User: An arginine juts from a helix beside a hydrophobic patch on my target, a DUF1858 domain-containing protein from Schleiferilactobacillus. How does my nanobody meet this site?

Target: MIQIKATTPVYDLVHAHPDIVGIMVDIGFTRIADPAVLNTVGHFVDLRKGARLMQISLAKVKQDFAKAGYEVVDNDQ

Starting nanobody: QLQLVESGGGLVQAGGSMRLSCAASRNSGIYYMGWHRQAPGKQRELVAKILVPIPTYADSVKGRFTISRDNTKNTVYLQMNSLKVEDTAVYYCAAGTLSSLQDYWGQGTQVTVSS

Structure prediction before any mutation:
């Protein structure tokens, strides 16, 4: 599995791993597929913040990413 | 299904101040809230927005207007100081969510600045 941090900006995640856009859309982050939103908001939103904004469990987000071959690592600090 | 309700508009003399409020029916997935205005015969224009938590302003209002957000009440505010007659417009609250490709808009509140 590929490790990604829950606190890495979504912009950086998608540019390192372009298939993450599809995973995020399937979870419910439909707007992140808009390049204008990704190129602006994606610098300030990460998986932890996105889950909180969408009022979905970060644990559920981790499970969906794990099914796609990504281990989401939380930043304790 | 997100609904936005503006309040606080009305009549004010030039040089005066006014505070607009916009309440959102829920806070689910909102990544920005903002204010646009439309004066008679003009196109709707952005006044201020807050992209969690970074505010930006139109040049014509910098230093006079302040946008702020109270996440605990799903409310965004626009504090308008040193008002000018050219600030007269209908002010619309707007919001974008991470779950929708379309933005949400309020019905608008009239702000009239008399000289």
């Amino acid at each position: 599995m590929i490790q990604i941090k829950a606190t890495t900006p979504v912009y950086d995640l998608v540019h390192a791993h372009p298939d993450i856009v599809g995973i995020m859309v399937d979870i419910g982050f439909t707007r992140i597929a808009d390049p204008a939103v990704l190129n602006t908001v994606g610098h300030f939103v990460d998986l932890r913040k996105g889950a909180r904004l969408m009022q979905i469990s970060l644990a559920k987000v981790k499970q969906d990413f794990a099914k796609a071959g990504y281990e989401v690592v939380d930043n304790d600090q | 299904q997100l609904q936005l309700v503006e309040s606080g508009g009305g009549l004010v003399q030039a040089g005066g101040s006014m505070r607009l409020s916009c309440a959102a029916s829920r806070n689910s997935g909102i990544y920005y809230m903002g204010w646009h205005r439309q004066a008679p015969g003009k196109q709707r224009e952005l006044v201020a927005k807050i992209l969690v938590p970074i505010p930006t302003y139109a040049d014509s209002v910098k230093g006079r207007f302040t946008i702020s957000r109270d996440n605990t009440k799903n409310t965004v505010y626009l504090q308008m100081n040193s008002l000018k007659v050219e600030d007269t417009a209908v002010y619309y609250c707007a919001a974008g969510t991470l779950s929708s490709l379309q933005d949400y808009w309020g019905q608008g509140t009239q702000v009239t600045v008399s000289s």

Model: Every structure here, and every gain, loss or tie, is a computed estimate rather than a measurement. Numbering runs sequentially along each chain, not by an antibody scheme.

That arginine is Arg31. It hydrogen-bonds to the binder's Tyr31 in CDR1 and forms a salt bridge with Asp103 in CDR3. Also in CDR3, Leu98 rests against target Phe29, Leu53 and Met54, while Ile54 in CDR2 meets target Phe44. This design is the reference until a variant scores above it and takes its place.

User: What does Val52→Leu do in the binder?

Model: It is predicted to be beneficial, and this variant becomes the reference. Val52 in CDR2 has no lasting contact, whereas leucine grazes target Val41, Phe44 and Val45. Its extra length probably brings this hydrophobic surface just within reach.

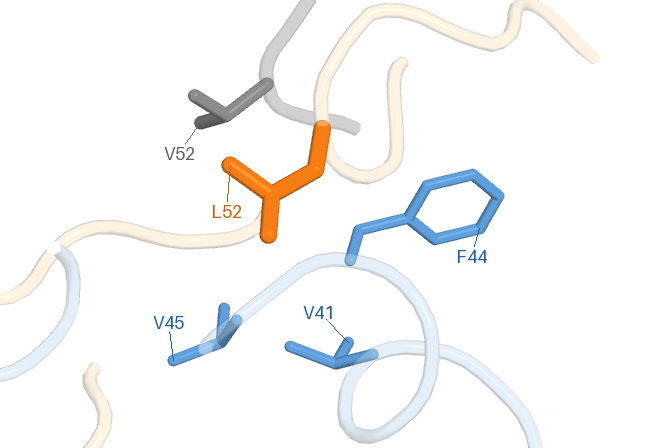
Val52→Leu near target Val41, Phe44 and Val45, with the old side chain gray, the new one orange and target residues blue. Dashes in these pictures mark polar contacts in a single prediction; only those that persist from model to model count as bonds in the text.

User: And Leu98→Gln/Leu101→Trp?

Model: Predicted affinity is far lower, with no reliable binding pose. In the reference, Leu98 covers the hydrophobic patch and Leu101 lies against target Thr30 and Arg31. A polar amide may suit the patch poorly, or the bulky tryptophan may crowd its neighbors.

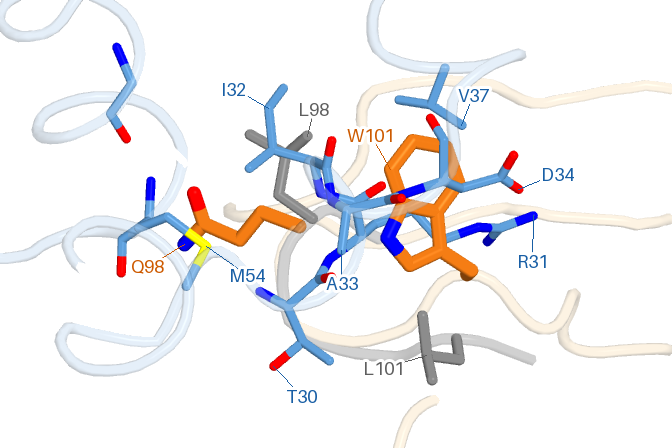
Leu98→Gln/Leu101→Trp overlaid on the reference pose, with target residues including Thr30, Arg31 and Met54.

User: How about Leu98→Thr/Asp103→Ile?

Model: This scores far below the reference and cannot be placed with confidence. Threonine offers less hydrophobic surface than leucine, and isoleucine cannot form Asp103's salt bridge to target Arg31. Either loss could be responsible.

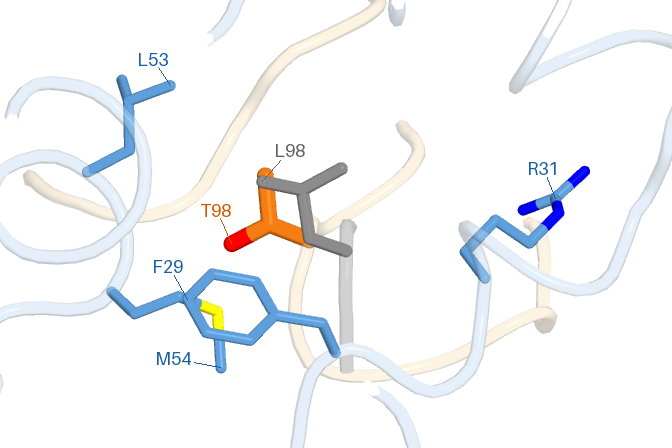
Leu98→Thr overlaid on the reference pose, beside target Phe29, Arg31, Leu53 and Met54.

User: Leu98→Tyr/Asp103→Glu?

Model: The pair is predicted to be strongly deleterious, and the pose is uncertain. Tyrosine may be too large for leucine's place on the patch. Glutamate keeps the charge that pairs with target Arg31, but carries it farther out.

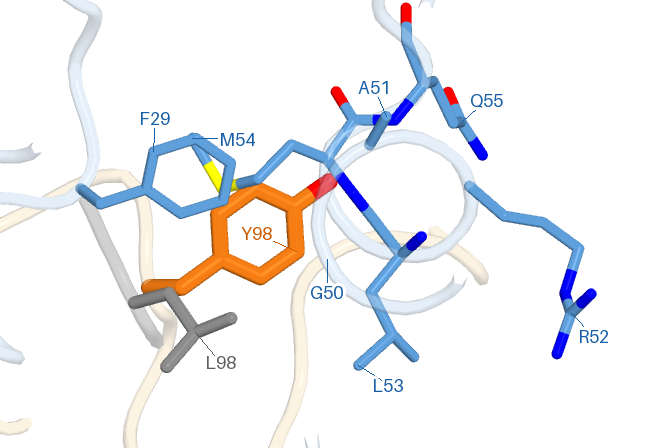
Leu98→Tyr overlaid on the reference pose, with target residues including Phe29, Leu53 and Met54.

User: What happens with Gly29→Asp/Ile54→Arg/Leu101→Thr?

Model: Predicted affinity falls steeply, leaving no dependable pose. The backbone of binder Gly29 normally hydrogen-bonds to that of target Leu53, and a side chain could disturb this close approach. Arginine also puts a charge where Ile54 meets target Phe44, but with all three loops edited the cause stays open.

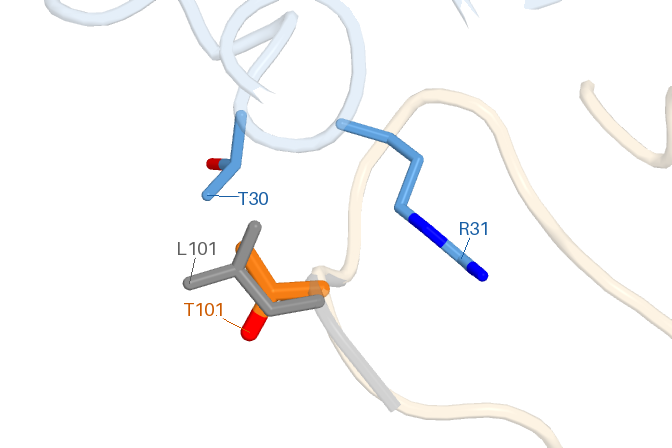
Leu101→Thr overlaid on the reference pose, beside target Thr30 and Arg31.

User: And Tyr31→Phe/Met33→Ile/Leu101→Pro?

Model: It scores far below the reference, without a trustworthy pose. Phenylalanine lacks the hydroxyl for bonding to target Arg31, and proline may distort CDR3 beside target Thr30. Binder Met33 has no steady contact to lose.

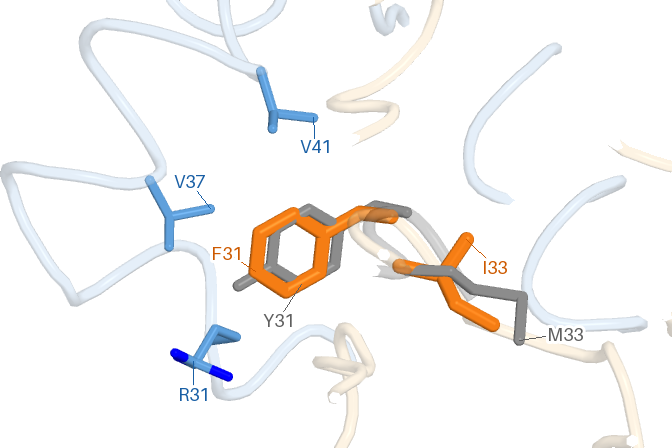
Tyr31→Phe/Met33→Ile with target Arg31, Val37 and Val41.

User: What of Leu98→Thr/Asp103→Glu?

Model: Predicted affinity is much lower, and the placement is unresolved. Keeping a negative charge available for target Arg31 is not enough here. Threonine may underfill the patch, or glutamate may misalign the salt bridge.

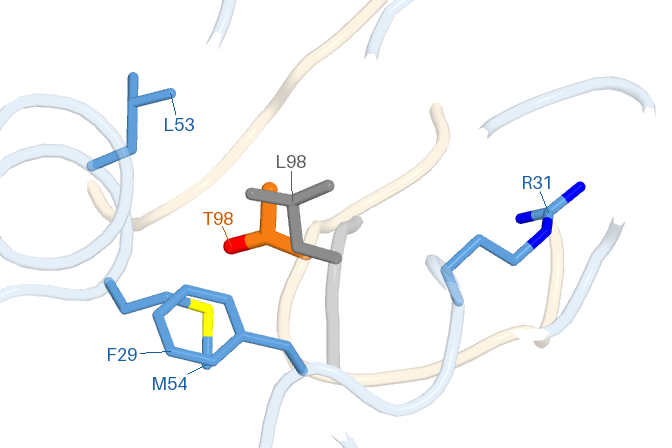
Leu98→Thr superimposed on the reference pose, near target Phe29, Arg31, Leu53 and Met54.

User: Leu52→Ile/Leu98→Ala?

Model: This is predicted to be highly deleterious, with no convincing pose. Binder Leu52 only brushes the target, so the likelier cause is alanine's inability to span target Phe29, Leu53 and Met54, though the edits are not separated.

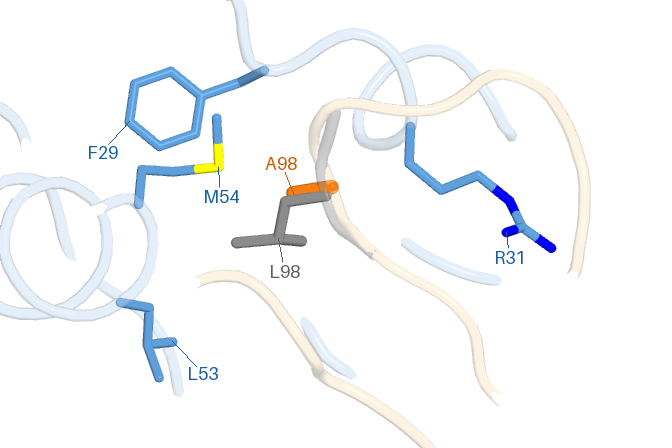
Leu98→Ala overlaid on the reference pose, with target Phe29, Arg31, Leu53 and Met54.

User: How does Tyr31→Phe/Leu101→Thr fare?

Model: It scores below the reference. Phenylalanine still lies against target Arg31, Val37 and Val41, but the hydrogen bond to Arg31 is gone. Thr101 only skims target Thr30 and Arg31, where leucine sits snugly, and binder Ser99 loses a backbone hydrogen bond to Thr30. Any of these could contribute.

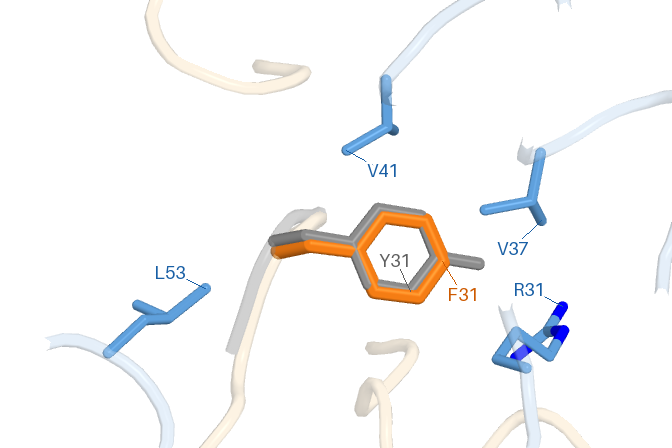
Tyr31→Phe with target Arg31, Val37, Val41 and Leu53.

User: And Tyr32→Glu/Ile54→Thr?

Model: Predicted affinity is higher, so both edits enter the reference. The contacts do not explain why. Neither residue at binder position 32 engages the target steadily, and Thr54 gives up the contact with target Phe44. Binder Ser28 and Ser100 also lose hydrogen bonds to target Met54 and Arg31 respectively, and binder Leu51 comes off target Val41.

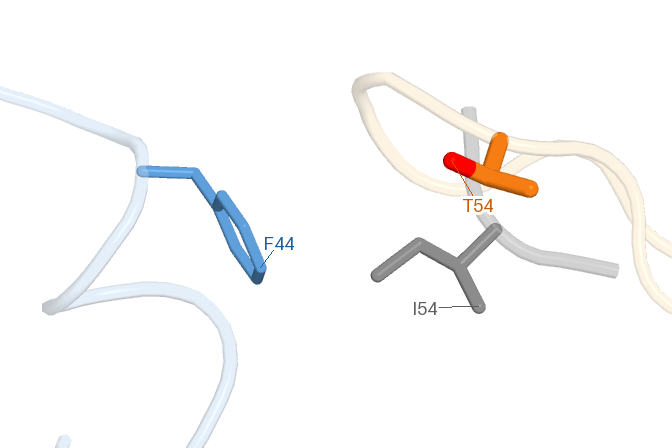
Ile54→Thr beside target Phe44.

User: What about Asp103→His alone?

Model: It is predicted to be strongly deleterious, and no clear pose emerges. A mostly neutral histidine cannot replace the carboxylate facing target Arg31. As a single edit, this suggests that the salt bridge is a major anchor.

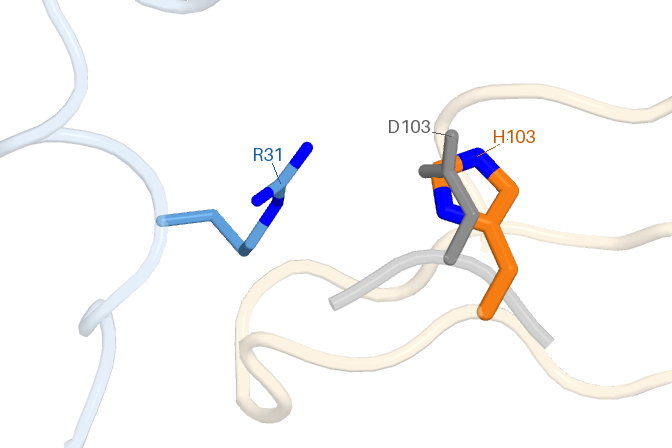
Asp103→His beside target Arg31.

User: Ser28→Ala?

Model: The variant scores far below the reference and has no reliable pose. Ser28 in CDR1 rests against target Gln55. Alanine removes only the hydroxyl, so that polar group probably supports the contact or the loop's shape.

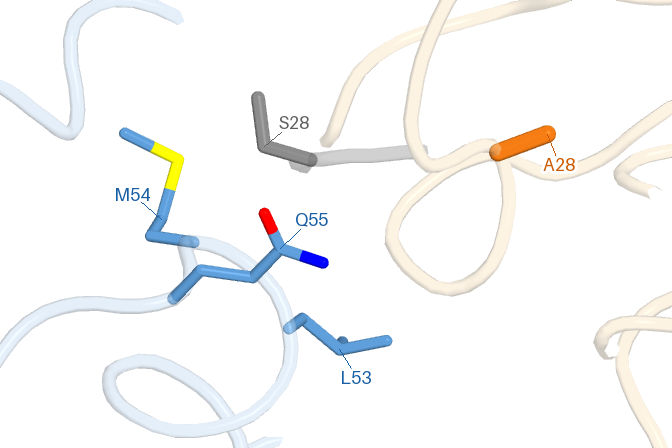
Ser28→Ala overlaid on the reference pose, near target Leu53, Met54 and Gln55.

User: What does Met33→Ile/Ser99→Asp do?

Model: The pair is predicted to be beneficial and is carried forward. Binder position 33 still has no steady target contact. Asp99 keeps serine's contact with target Met54 but lacks its backbone hydrogen bond to Thr30. No new contact accounts for the gain, and neither edit can be credited alone.

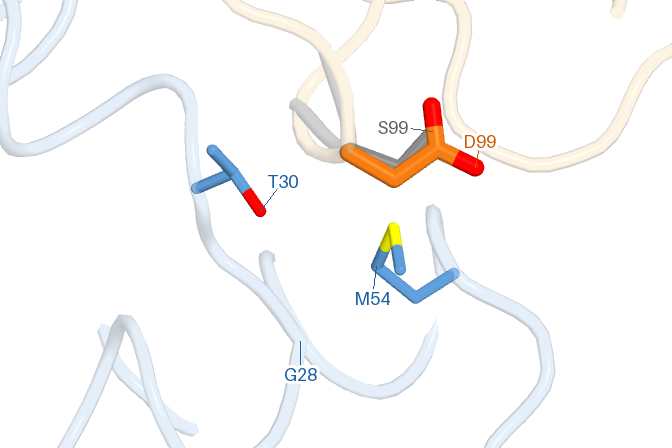
Ser99→Asp with target Gly28, Thr30 and Met54.

User: And Ser28→Asn/Gly96→Asp/Asp99→Gln?

Model: Predicted affinity is lower, despite added contacts. Asn28 reaches target Met54 as well as Gln55, and Asp96 forms a salt bridge with target Arg31, which glycine only grazes. Gln99 stays on target Met54 and regains the backbone bond to Thr30, while binder Asn27 hydrogen-bonds to target Gln55. Loop strain or the cost of burying polar groups might outweigh these additions.

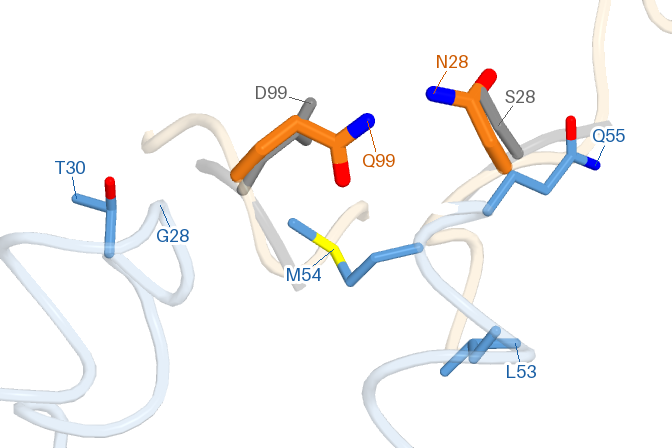
Ser28→Asn/Asp99→Gln with target Gly28, Thr30, Leu53, Met54 and Gln55.

User: How about Pro53→Gly?

Model: It is predicted to be neutral, and the reference keeps proline. Neither residue holds a target contact at this CDR2 position. Neighboring Leu52 settles against target Val45, with no evident benefit.

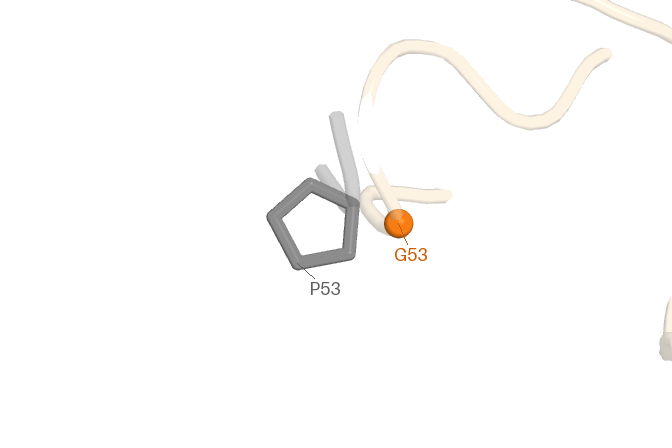
Pro53→Gly, with no target residue close enough to be drawn.

User: Pro55→Ile/Thr56→Ser/Leu101→Thr?

Model: This scores above the reference and replaces it. Binder positions 55 and 56 have no steady contact before or after, and Thr101 trades leucine's packing against target Thr30 for a light touch on Thr30 and Arg31. Binder Pro53 now meets target Phe44, so a shift in CDR2 may be what helps.

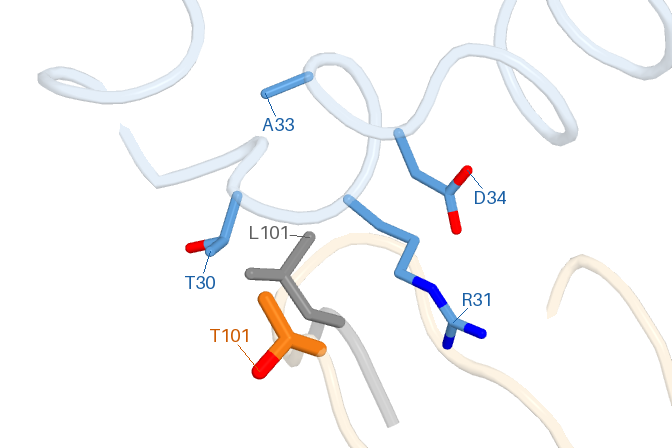
Leu101→Thr with target Thr30, Arg31, Ala33 and Asp34.

User: What happens with Tyr31→Phe/Leu98→Ile?

Model: Predicted affinity is far lower, and the pose becomes uncertain. Both edits are conservative, but one removes the hydroxyl facing target Arg31. The other moves a branch next to the backbone that pairs with target Thr30 and Arg31, possibly spoiling the fit on the patch.

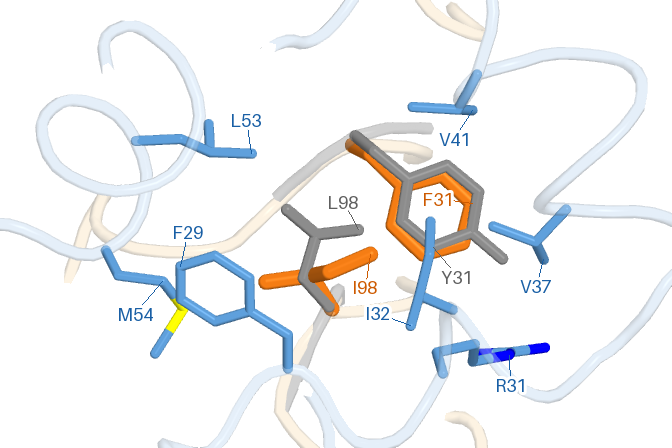
Tyr31→Phe/Leu98→Ile with target residues including Phe29, Arg31, Val37, Leu53 and Met54.

User: And Gly29→Arg/Asp99→Glu?

Model: The pair is predicted to be very deleterious, with no dependable placement. Arginine may not fit where glycine bonds to the backbone of target Leu53, although a longer acid against target Met54 could also matter.

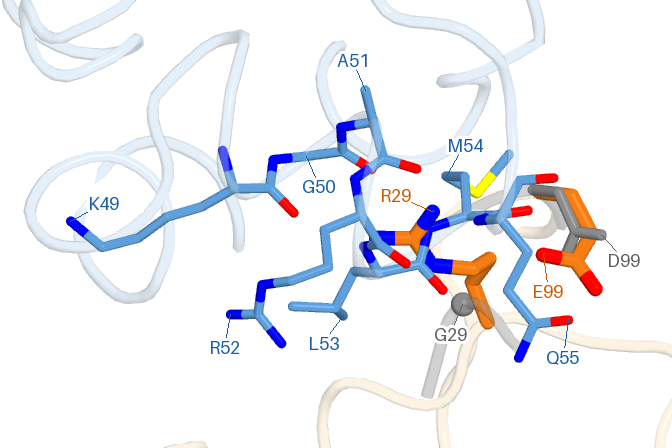
Gly29→Arg/Asp99→Glu overlaid on the reference pose, along target Lys49 through Gln55.

User: Ser28→Leu?

Model: It scores far below the reference and cannot be reliably positioned. Leucine puts hydrocarbon where serine meets target Gln55. Alanine also loses the pose, whereas the asparagine variant keeps one, which suggests that polarity matters here.

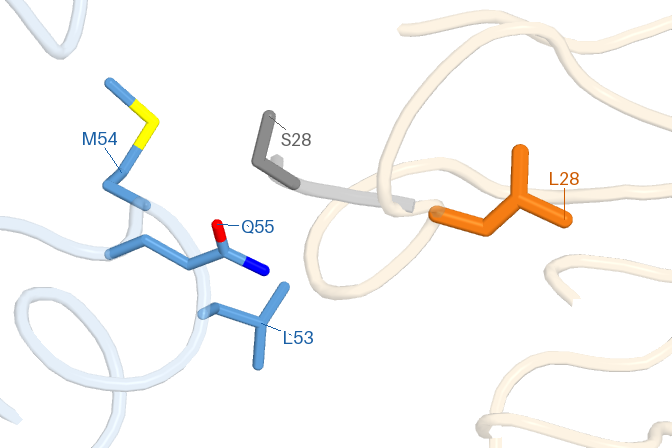
Ser28→Leu overlaid on the reference pose, near target Leu53, Met54 and Gln55.

User: Which design ranks highest overall?

Model: The current reference, carrying Tyr32→Glu/Met33→Ile/Val52→Leu/Ile54→Thr/Pro55→Ile/Thr56→Ser/Ser99→Asp/Leu101→Thr. It scores far above the start, and its interface is predicted with confidence.

Its sequence: QLQLVESGGGLVQAGGSMRLSCAASRNSGIYEIGWHRQAPGKQRELVAKILLPTISYADSVKGRFTISRDNTKNTVYLQMNSLKVEDTAVYYCAAGTLDSTQDYWGQGTQVTVSS

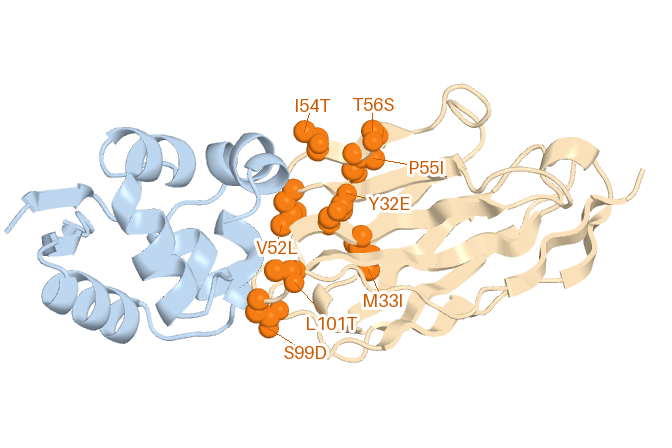
The whole final complex, with the target pale blue, the binder pale orange and side chains that differ from the start as orange spheres.

User: So what does this target want from a binder?

Model: The predictions favor surrounding target Arg31 with a carboxylate from Asp103, a ring and hydroxyl from Tyr31, and a backbone hydrogen bond from Ser100. They favor leucine at binder position 98, covering target Phe29, Leu53 and Met54 while its backbone pairs with Thr30 and Arg31. In CDR1, a small polar Ser28 and Gly29 suit the target's stretch from Leu53 to Gln55. The case for binder Gly29, Tyr31 and Leu98 rests on combined edits, whereas Ser28 and Asp103 are tested alone.

Around this core, the binder's hydrophobic Leu51, Leu52 and Pro53 cover target Val41, Phe44 and Leu53, and Asp99 lies against target Met54. Binder positions 54 and 101 can take threonine in suitable combinations.

The edits to avoid, as modelled, are those that remove the charge at 103 or the hydroxyl at 31, reshape Leu98, put a charged side chain at 29, or make 28 nonpolar. Extra contacts alone do not ensure higher predicted affinity.